Designing a minibinder against Cas2

The target is the CRISPR-associated endoribonuclease Cas2 from an unclassified Nitrospirota bacterium, possibly one domain of it: MLYMVCYDIGDDGRRREIQKVLEGYGSRVQYSVFDCEMSDLQYRRLREEILCRLNEAEDSVRFYPLCSACSRRIDAAGTGCIAEDDGFFMV

The starting binder is a helical protein of 86 residues: SIILYRDFAKIFGYFMLKSKDPKWKKLYKEHEEIIEKGTEEELKKVIEIQKNEYRNGGLREKIPEDLKPHLGFLEHMIKEVDEESQ

Backbone model:
């Protein structure tokens, strides 16, 4: 599944470390955005690796699963539904 | 919220860059600093331009085939931003 990973990291050193982790899973497409094609297992591992490096007081990371079936279901129902709205862990 | 608007602009920028059209690559570069560091008001202006390019500027038709399954997600985000900005 394709994920867009958006991040805001306050410390330059931590930002570089998190970027290096993300490079193992995908490609940087903007200053603070990666695209990552991941299995569920890879996604769970990536989350753990990022959480180990994150400063919960200063940093945030958001994972957007780009699920066309979930988006189509949302359109049909007239309400928003991402595969898992709380599927990204914000600290 | 500013987080929603910033992430919208980033995700929308992804689709603009993947179109590989010089028009939207140039437009993204003009907005890049606002996308990363802009105020909520500046982000809303960028988002309005992005939405116009999608609806009226030909961007929707130039999305690569491998990304077309994700257009529903993008259209959902457009609806959410429109509702929030009212």
């Amino acid at each position: 599944m394709l994920y867009m990973v958006c991040y805001d990291i306050g410390d330059d050193g931590r930002r570089r470390e998190i970027q290096k982790v993300l490079e193992g899973y995908g490609s940087r497409v903007q200053y603070s955005v990666f695209d990552c094609e991941m299995s569920d297992l890879q996604y769970r591992r990536l989350r753990e690796e990022i959480l180990c490096r994150l400063n919960e007081a200063e940093d945030s990371v958001r994972f957007y699963p780009l699920c066309s079936a979930c988006s189509r279901r949302i359109d049909a129902a007239g309400t928003g539904c991402i595969a898992e709205d709380d599927g990204f862990f914000m600290v | 919220s500013i987080i929603l608007y910033r992430d919208f602009a980033k995700i929308f920028g992804y689709f603009m860059l993947k179109s590989k059209d010089p028009k939207w690559k140039k437009l993204y570069k003009e907005h890049e600093e606002i996308i990363e560091k802009g105020t909520e008001e500046e982000l809303k202006k960028v988002i309005e331009i992005q939405k116009n390019e999608y609806r009226n500027g030909g961007l929707r038709e130039k999305i690569p085939e491998d990304l077309k399954p994700h257009l529903g997600f993008l259209e959902h985000m457009i609806k959410e931003v429109d509702e929030e900005s009212q």

The site lies mainly on the target's strands, which present Met4, Cys6, Asp8, Val29, Gln30, Val33, Asp35, Arg62 and Tyr64, with loop residues such as Tyr31, Ser32 and Leu66 alongside. The binder meets it with helices 1, 2 and 4. Every structure and verdict here comes from computation, and no affinity has been measured. Each variant mutates the baseline, the best binder so far.

1. Binder Lys10 touches target Val33, hydrogen-bonds to Ser32, makes a backbone hydrogen bond with Gln30 and sits near the like-charged Arg62, while binder His76 has no steady contact. True or false: Lys10Tyr with His76Tyr strengthens predicted binding. False; it is essentially unchanged. Tyr10 keeps the backbone bond and lies against target Gln30, Ser32 and Val33, and Tyr76 reaches Ser71. The pose shifts and both Lys10's and Glu36's bonds to target Ser32 disappear, so gains and losses may cancel.

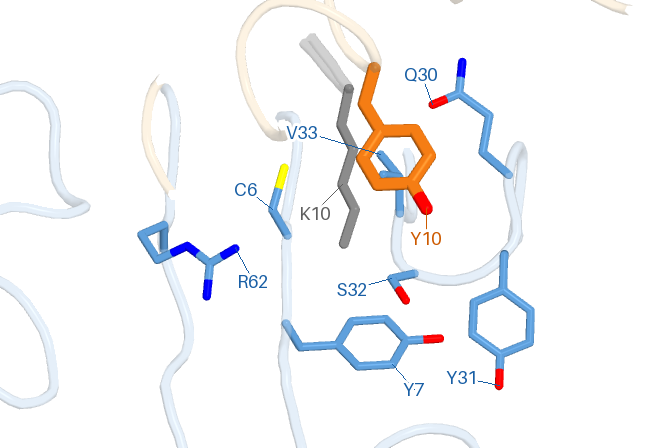
Lys10Tyr near target Gln30, Ser32 and Val33, with the old side chain gray, the new one orange and target residues blue. In every panel, a dashed line is a polar contact in that particular model; the text follows the consensus of the predictions, so the two can differ.

2. If Lys10Arg were adopted, replacing that same lysine beside target Gln30, Ser32 and Val33, would it be worth keeping? Yes, predicted binding improves greatly, and this becomes the baseline. Arg10 gives up the Ser32 bond but forms a salt bridge with target Asp8. Its longer reach and broad guanidinium group probably make that pairing possible, outweighing the new proximity of binder Asp7 and Glu36 to the same acid.

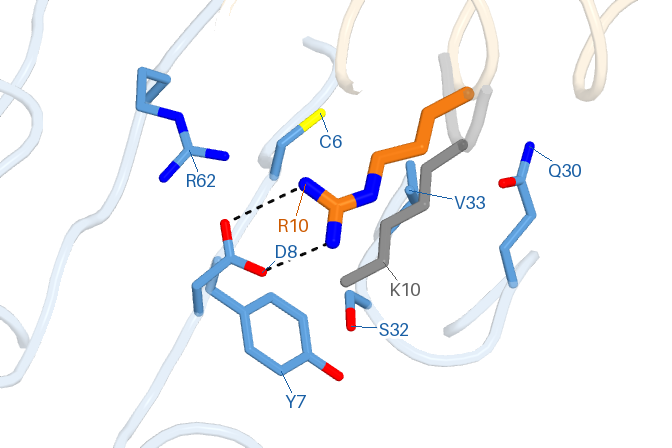
Lys10Arg with target Asp8, Gln30, Ser32, Val33 and Arg62.

3. Binder Gly72 only grazes target Ser68. Would ordering Gly72Gln give us a better binder? No, the prediction is an equivalent one, and the baseline stays. Gln72 rests on Ser68 and hydrogen-bonds to it, but a bond at the rim may be worth little more than the bonds to water it replaces.

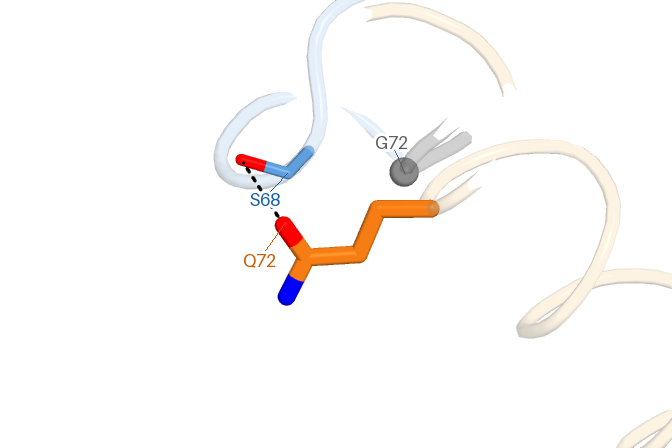
Gly72Gln beside target Ser68.

4. Binder Arg10 pairs with target Asp8, and binder Glu80 brushes Phe89 and Met90. Is Arg10Tyr with Glu80Tyr deleterious? Yes, predicted binding weakens. Tyr80 hydrogen-bonds to target Asp86 and lies along Gly87 and Phe88 in a shifted pose. Tyr10, however, loses the salt bridge and the backbone bond with target Gln30, and binder Glu36 lets go of Ser32. These losses probably outweigh the added packing.

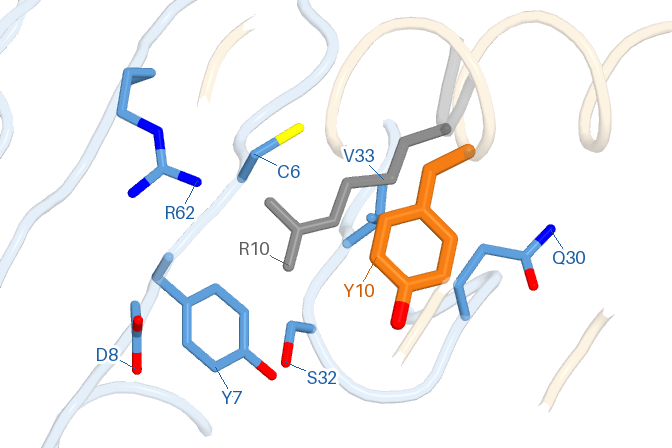
Arg10Tyr with target Asp8, Gln30, Ser32 and Val33.

5. Binder Tyr5 has no steady partner, while binder Glu36 touches target Tyr31, hydrogen-bonds to Ser32 and lies near Asp8. True or false: Tyr5Glu with Glu36Gln strengthens binding. False; modelled binding gets weaker. Glu5 hardly reaches target Phe88, and Gln36 retains only Tyr31. The Ser32 bond may matter more than relief from charge repulsion, though losing Tyr5 could also unsettle the binder.

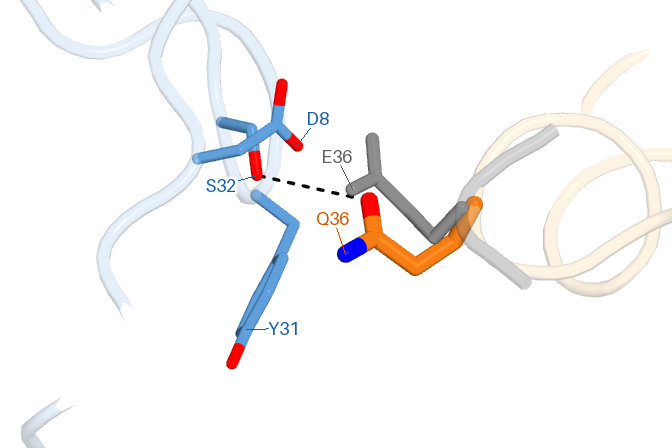
Glu36Gln with target Asp8, Tyr31 and Ser32.

6. Binder Ser1 makes no lasting contact with the target. If Ser1Asn were adopted, would it be worth keeping? Not especially; computed binding barely changes. Asn1 finds no partner either, as seems natural for a polar swap at the chain's end.

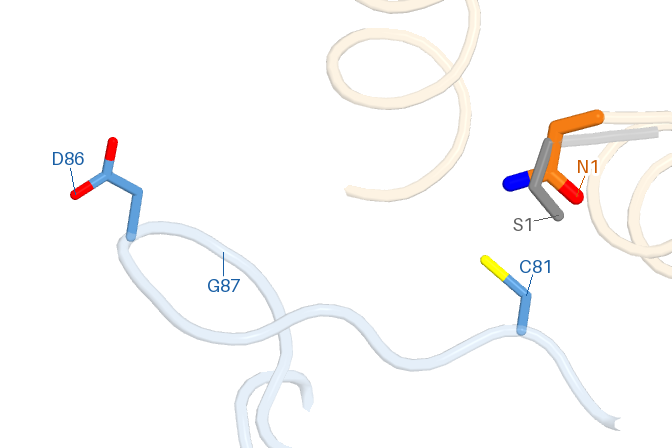
Ser1Asn with target Cys81, Asp86 and Gly87.

7. Binder Arg10 bridges to target Asp8, and Tyr14 covers target Met4 and Val29 while hydrogen-bonding to Asp35. Binder His76 and Glu84 just skim Ser71 and Val91, respectively. Would ordering Arg10Gln, Tyr14Leu, His76Glu and Glu84Asp together give us a better binder? No, a far worse one is predicted. No reliable placement emerges, so new contacts cannot be read. Removing the partners of both target aspartates is a plausible cause.

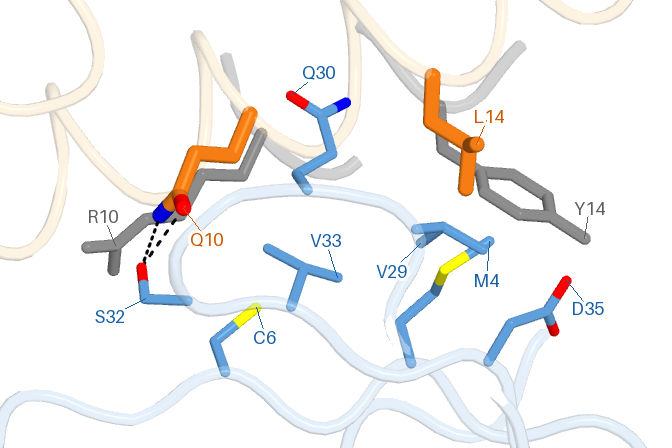
Arg10Gln and Tyr14Leu with target Met4, Val29, Gln30, Val33 and Asp35.

8. Binder Asp7 forms a salt bridge with target Arg62 and a hydrogen bond with Tyr64, while binder Arg10, Tyr14 and Glu36 bond to Asp8, Asp35 and Ser32, respectively. Is the combination Asp7Gln, Arg10Ala, Tyr14Val and Glu36Arg deleterious? Yes, severely so in the prediction. Again the complex has no trustworthy arrangement. Much of the polar network probably goes at once, and no single mutation can be blamed.

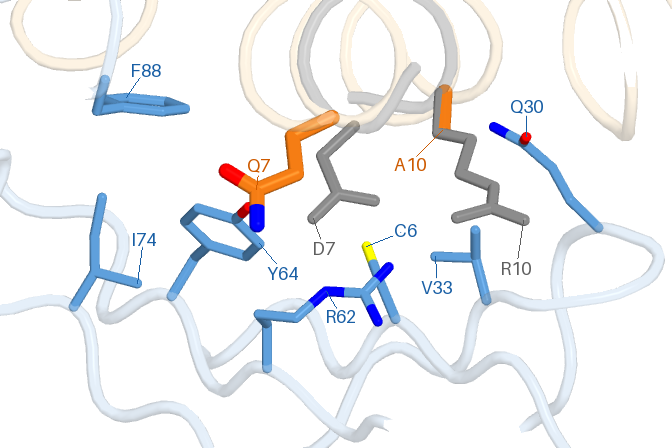
Asp7Gln and Arg10Ala, laid onto the baseline's pose, with target Cys6, Gln30, Val33, Arg62 and Tyr64.

9. Binder Ile11 rests on target Met4 and Tyr64, His76 grazes Ser71, and binder Glu33 and Ile78 have no steady contacts. True or false: Ile11Leu, Glu33Lys, His76Lys and Ile78Met together strengthen binding. True, predicted binding improves, and all four enter the baseline. Leu11 touches only Met4, and the other new residues stay off the target. The pose shifts, bringing binder Met77 onto target Tyr64, while Tyr14 leaves Met4 and Tyr28 loses its bond to Gln30. Better seating is possible, but these contacts do not clearly explain the gain.

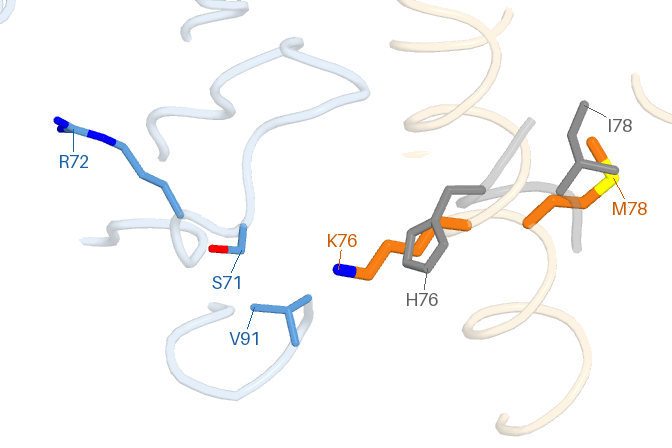
His76Lys and Ile78Met with target Ser71, Arg72 and Val91.

10. Binder Tyr28 leans on target Gln30, Glu36 engages Tyr31 and Ser32, Leu67 brushes Leu2, and Phe73 covers Tyr64 and Leu66. If Tyr28Leu, Glu36Ala, Leu67Pro and Phe73Ile were adopted, would they be worth keeping? No, predicted binding declines. Ile73 keeps the same partners, but Leu28 scarcely reaches Gln30, Ala36 cannot bond to Ser32, and the shifted pose takes binder Tyr14 off Val29. These losses may be responsible, and proline could also strain helix 4.

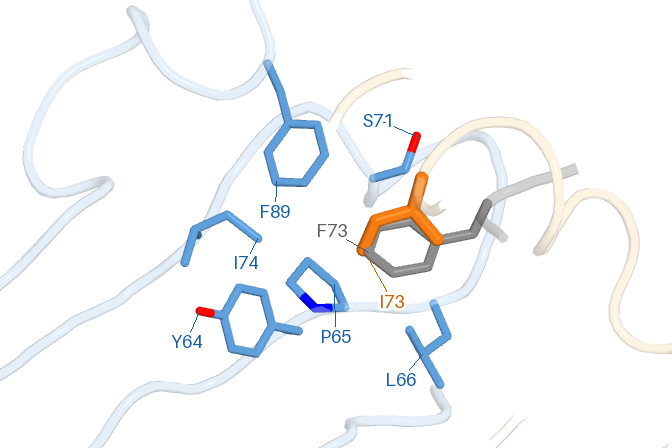
Phe73Ile with target Tyr64, Pro65 and Leu66.

11. Binder Tyr28 lies against target Gln30, whereas binder Leu4, Pro69 and Glu80 have no steady partners. Would ordering Leu4Phe, Tyr28Arg, Pro69Ala and Glu80Trp give us a better binder? No, it is predicted to be much worse. Yet Phe4 reaches target Ile82 and Phe88, Trp80 meets Gly87 and Phe88, and Arg28 hydrogen-bonds to Gln30. Binder Met77 leaves target Tyr64, but the contacts alone do not account for so large a drop.

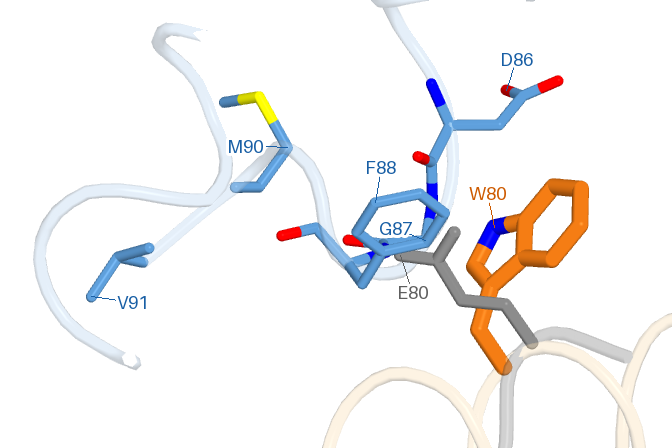
Glu80Trp with target Asp86, Gly87 and Phe88.

12. Binder Ile3, Leu11 and Tyr28 touch target Arg62, Met4 and Gln30, respectively, and binder Glu80 is unengaged. Is the set Ile3Phe, Leu11Ile, Tyr28Phe and Glu80Ile deleterious? No, it is neutral in the model, and the baseline stands. Phe3 spreads over target Asp8, Ser60, Arg62 and Gly80, Ile11 regains Tyr64, Phe28 stays on Gln30, and Ile80 meets Phe88 and Val91. The shifted pose costs binder Lys18 its salt bridge with Asp35 and Met77 its contact with Tyr64, perhaps offsetting the extra packing.

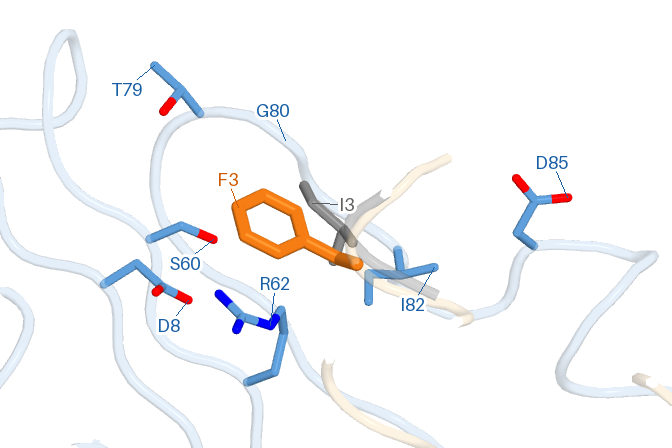
Ile3Phe with target Asp8, Ser60, Arg62 and Gly80.

13. Binder Phe12 has no steady target contact, and its neighbor Gly13 only skims target Gln30. True or false: Phe12Met with Gly13Met strengthens binding. True, computed binding improves, and both join the baseline. Met12 stays off the target, Met13 settles against Gln30, and binder Tyr28 gains a hydrogen bond to the backbone of target Tyr31. Methionine may fill the space glycine left and steady the helix, though neither mutation is tested alone.

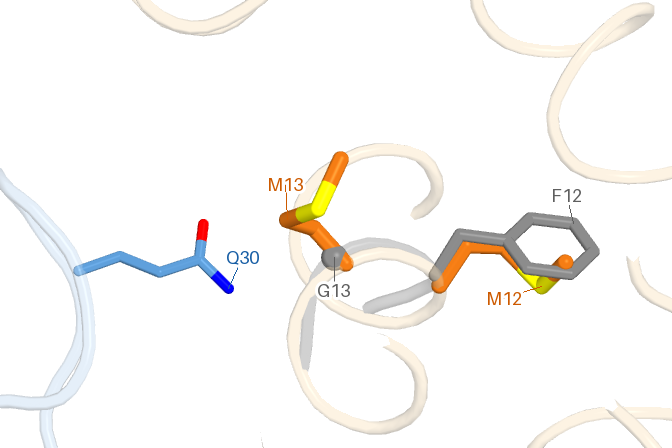
Gly13Met and Phe12Met with target Gln30.

14. Binder Ile3 touches target Arg62, Arg10 pairs with Asp8, Tyr14 bonds to Asp35, and Glu32 grazes Tyr31. If Ile3Val, Arg10Lys, Tyr14Phe and Glu32Asp were adopted, would they be worth keeping? No, predicted binding falls sharply. Val3 moves to target Ile82 and Asp32 loses touch. Lys10 returns to target Ser32 without bridging to Asp8, and Phe14 packs more widely but has no hydroxyl for Asp35. These conservative-looking swaps probably remove the very groups the target's acids need.

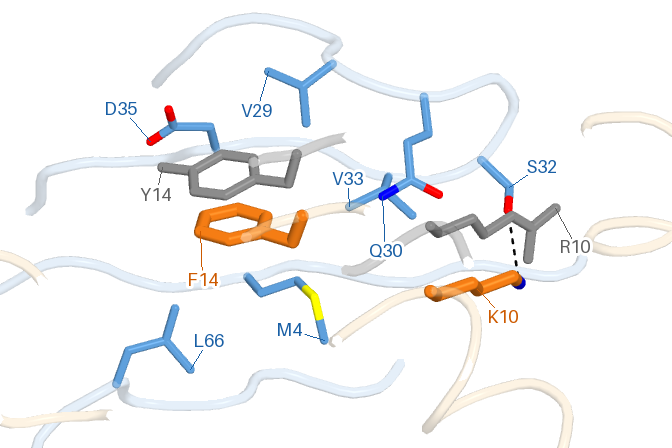
Arg10Lys and Tyr14Phe with target Met4, Val29, Ser32, Asp35 and Leu66.

15. Binder Asp7 engages target Arg62 and Tyr64, Leu11 touches Met4, Glu36 bonds to Ser32, and Phe73 covers Tyr64, Leu66 and Cys67. Would ordering Asp7Asn, Leu11Ala, Glu36Phe and Phe73Leu give us a better binder? No, we expect a far worse one. Asn7 keeps the Tyr64 bond but loses the salt bridge, Ala11 hardly reaches Met4, Phe36 packs without bonding, and Leu73 moves to target Phe89. The pose shifts and even the unchanged Arg10 parts from target Asp8, suggesting that it relies on the surrounding contacts for its placement.

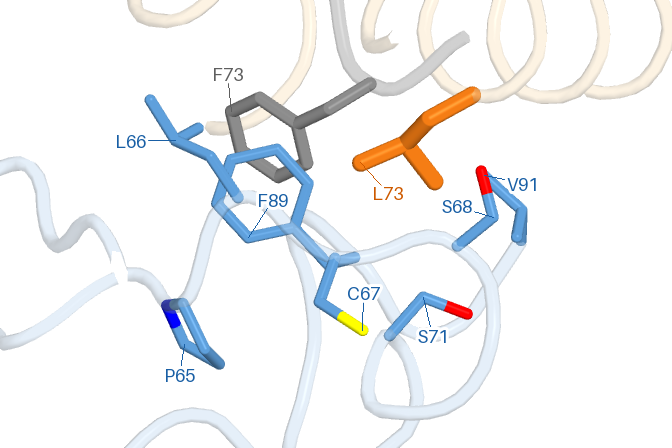
Phe73Leu with target Leu66, Cys67 and Phe89.

16. Binder Arg10 touches target Cys6 and Val33, makes its backbone bond with Gln30 and bridges to Asp8. Is Arg10Gln alone deleterious? Yes, predicted binding drops steeply. Gln10 keeps Gln30 and Val33 but loses Cys6 and the salt bridge, and binder Tyr28 loses its bond to target Tyr31. A shorter, neutral amide apparently cannot stand in for arginine's reach and charge.

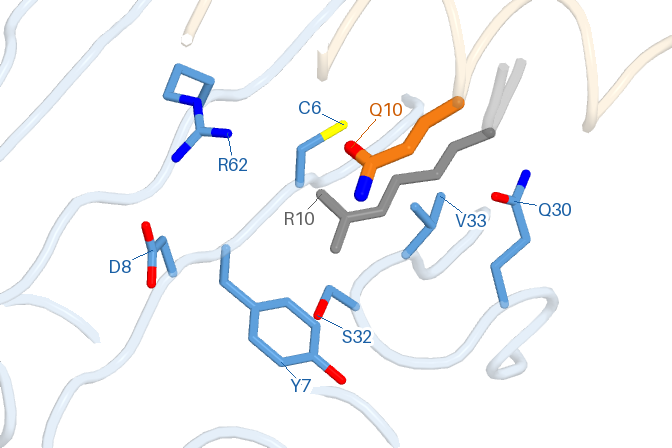
Arg10Gln with target Cys6, Asp8, Gln30 and Val33.

17. Binder Gly72 still makes only glancing contact with target Ser68. True or false: Gly72Asn strengthens binding. False; the prediction is essentially unchanged, so the baseline stays. Asn72 rests on Ser68, while binder Phe73 slips off target Cys67. As with glutamine, extra contact at this edge seems to add little.

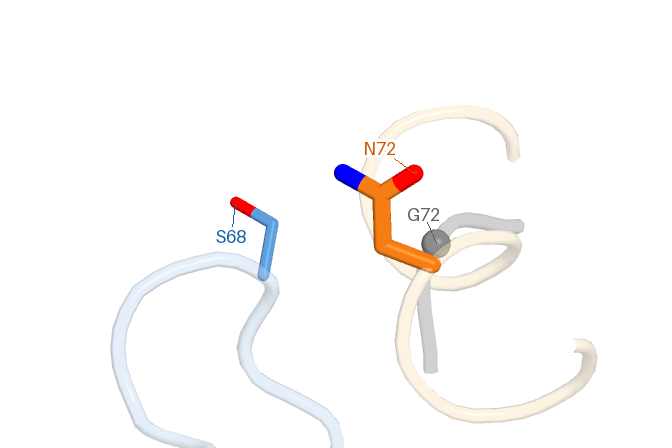
Gly72Asn beside target Ser68.

The best design overall is variant 13, carrying Lys10Arg, Ile11Leu, Phe12Met, Gly13Met, Glu33Lys, His76Lys and Ile78Met. It has a confidently modelled interface and is predicted to bind far better than the start: SIILYRDFARLMMYFMLKSKDPKWKKLYKEHEKIIEKGTEEELKKVIEIQKNEYRNGGLREKIPEDLKPHLGFLEKMMKEVDEESQ

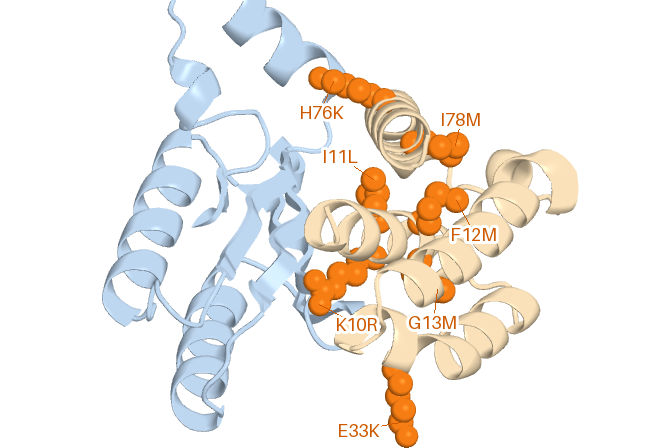
The final complex, with the target pale blue, the binder pale orange and side chains that differ from the start as orange spheres.

What does this target want? Above all, the predictions favor arginine at binder position 10, reaching target Asp8; lysine and glutamine each do far worse in single swaps. They also favor Asp7 against target Arg62 and Tyr64, Tyr14 with its hydroxyl on Asp35, and Glu36 bonded to Ser32, although these are only replaced alongside other mutations.

Around that polar network, the favored design places leucine at binder position 11 on target Met4, Met13 and an aromatic residue at 28 on Gln30, and Phe73 and Met77 on Tyr64. Binder Ile3, Lys18 and His70 complete the interface at target Arg62, Asp35 and Leu66, respectively.

The predictions argue against trading the charged or hydrogen-bonding groups of that network for more packing. They show no benefit from amides at binder position 72, or from variants that put bulky residues at 80 to reach target Phe88.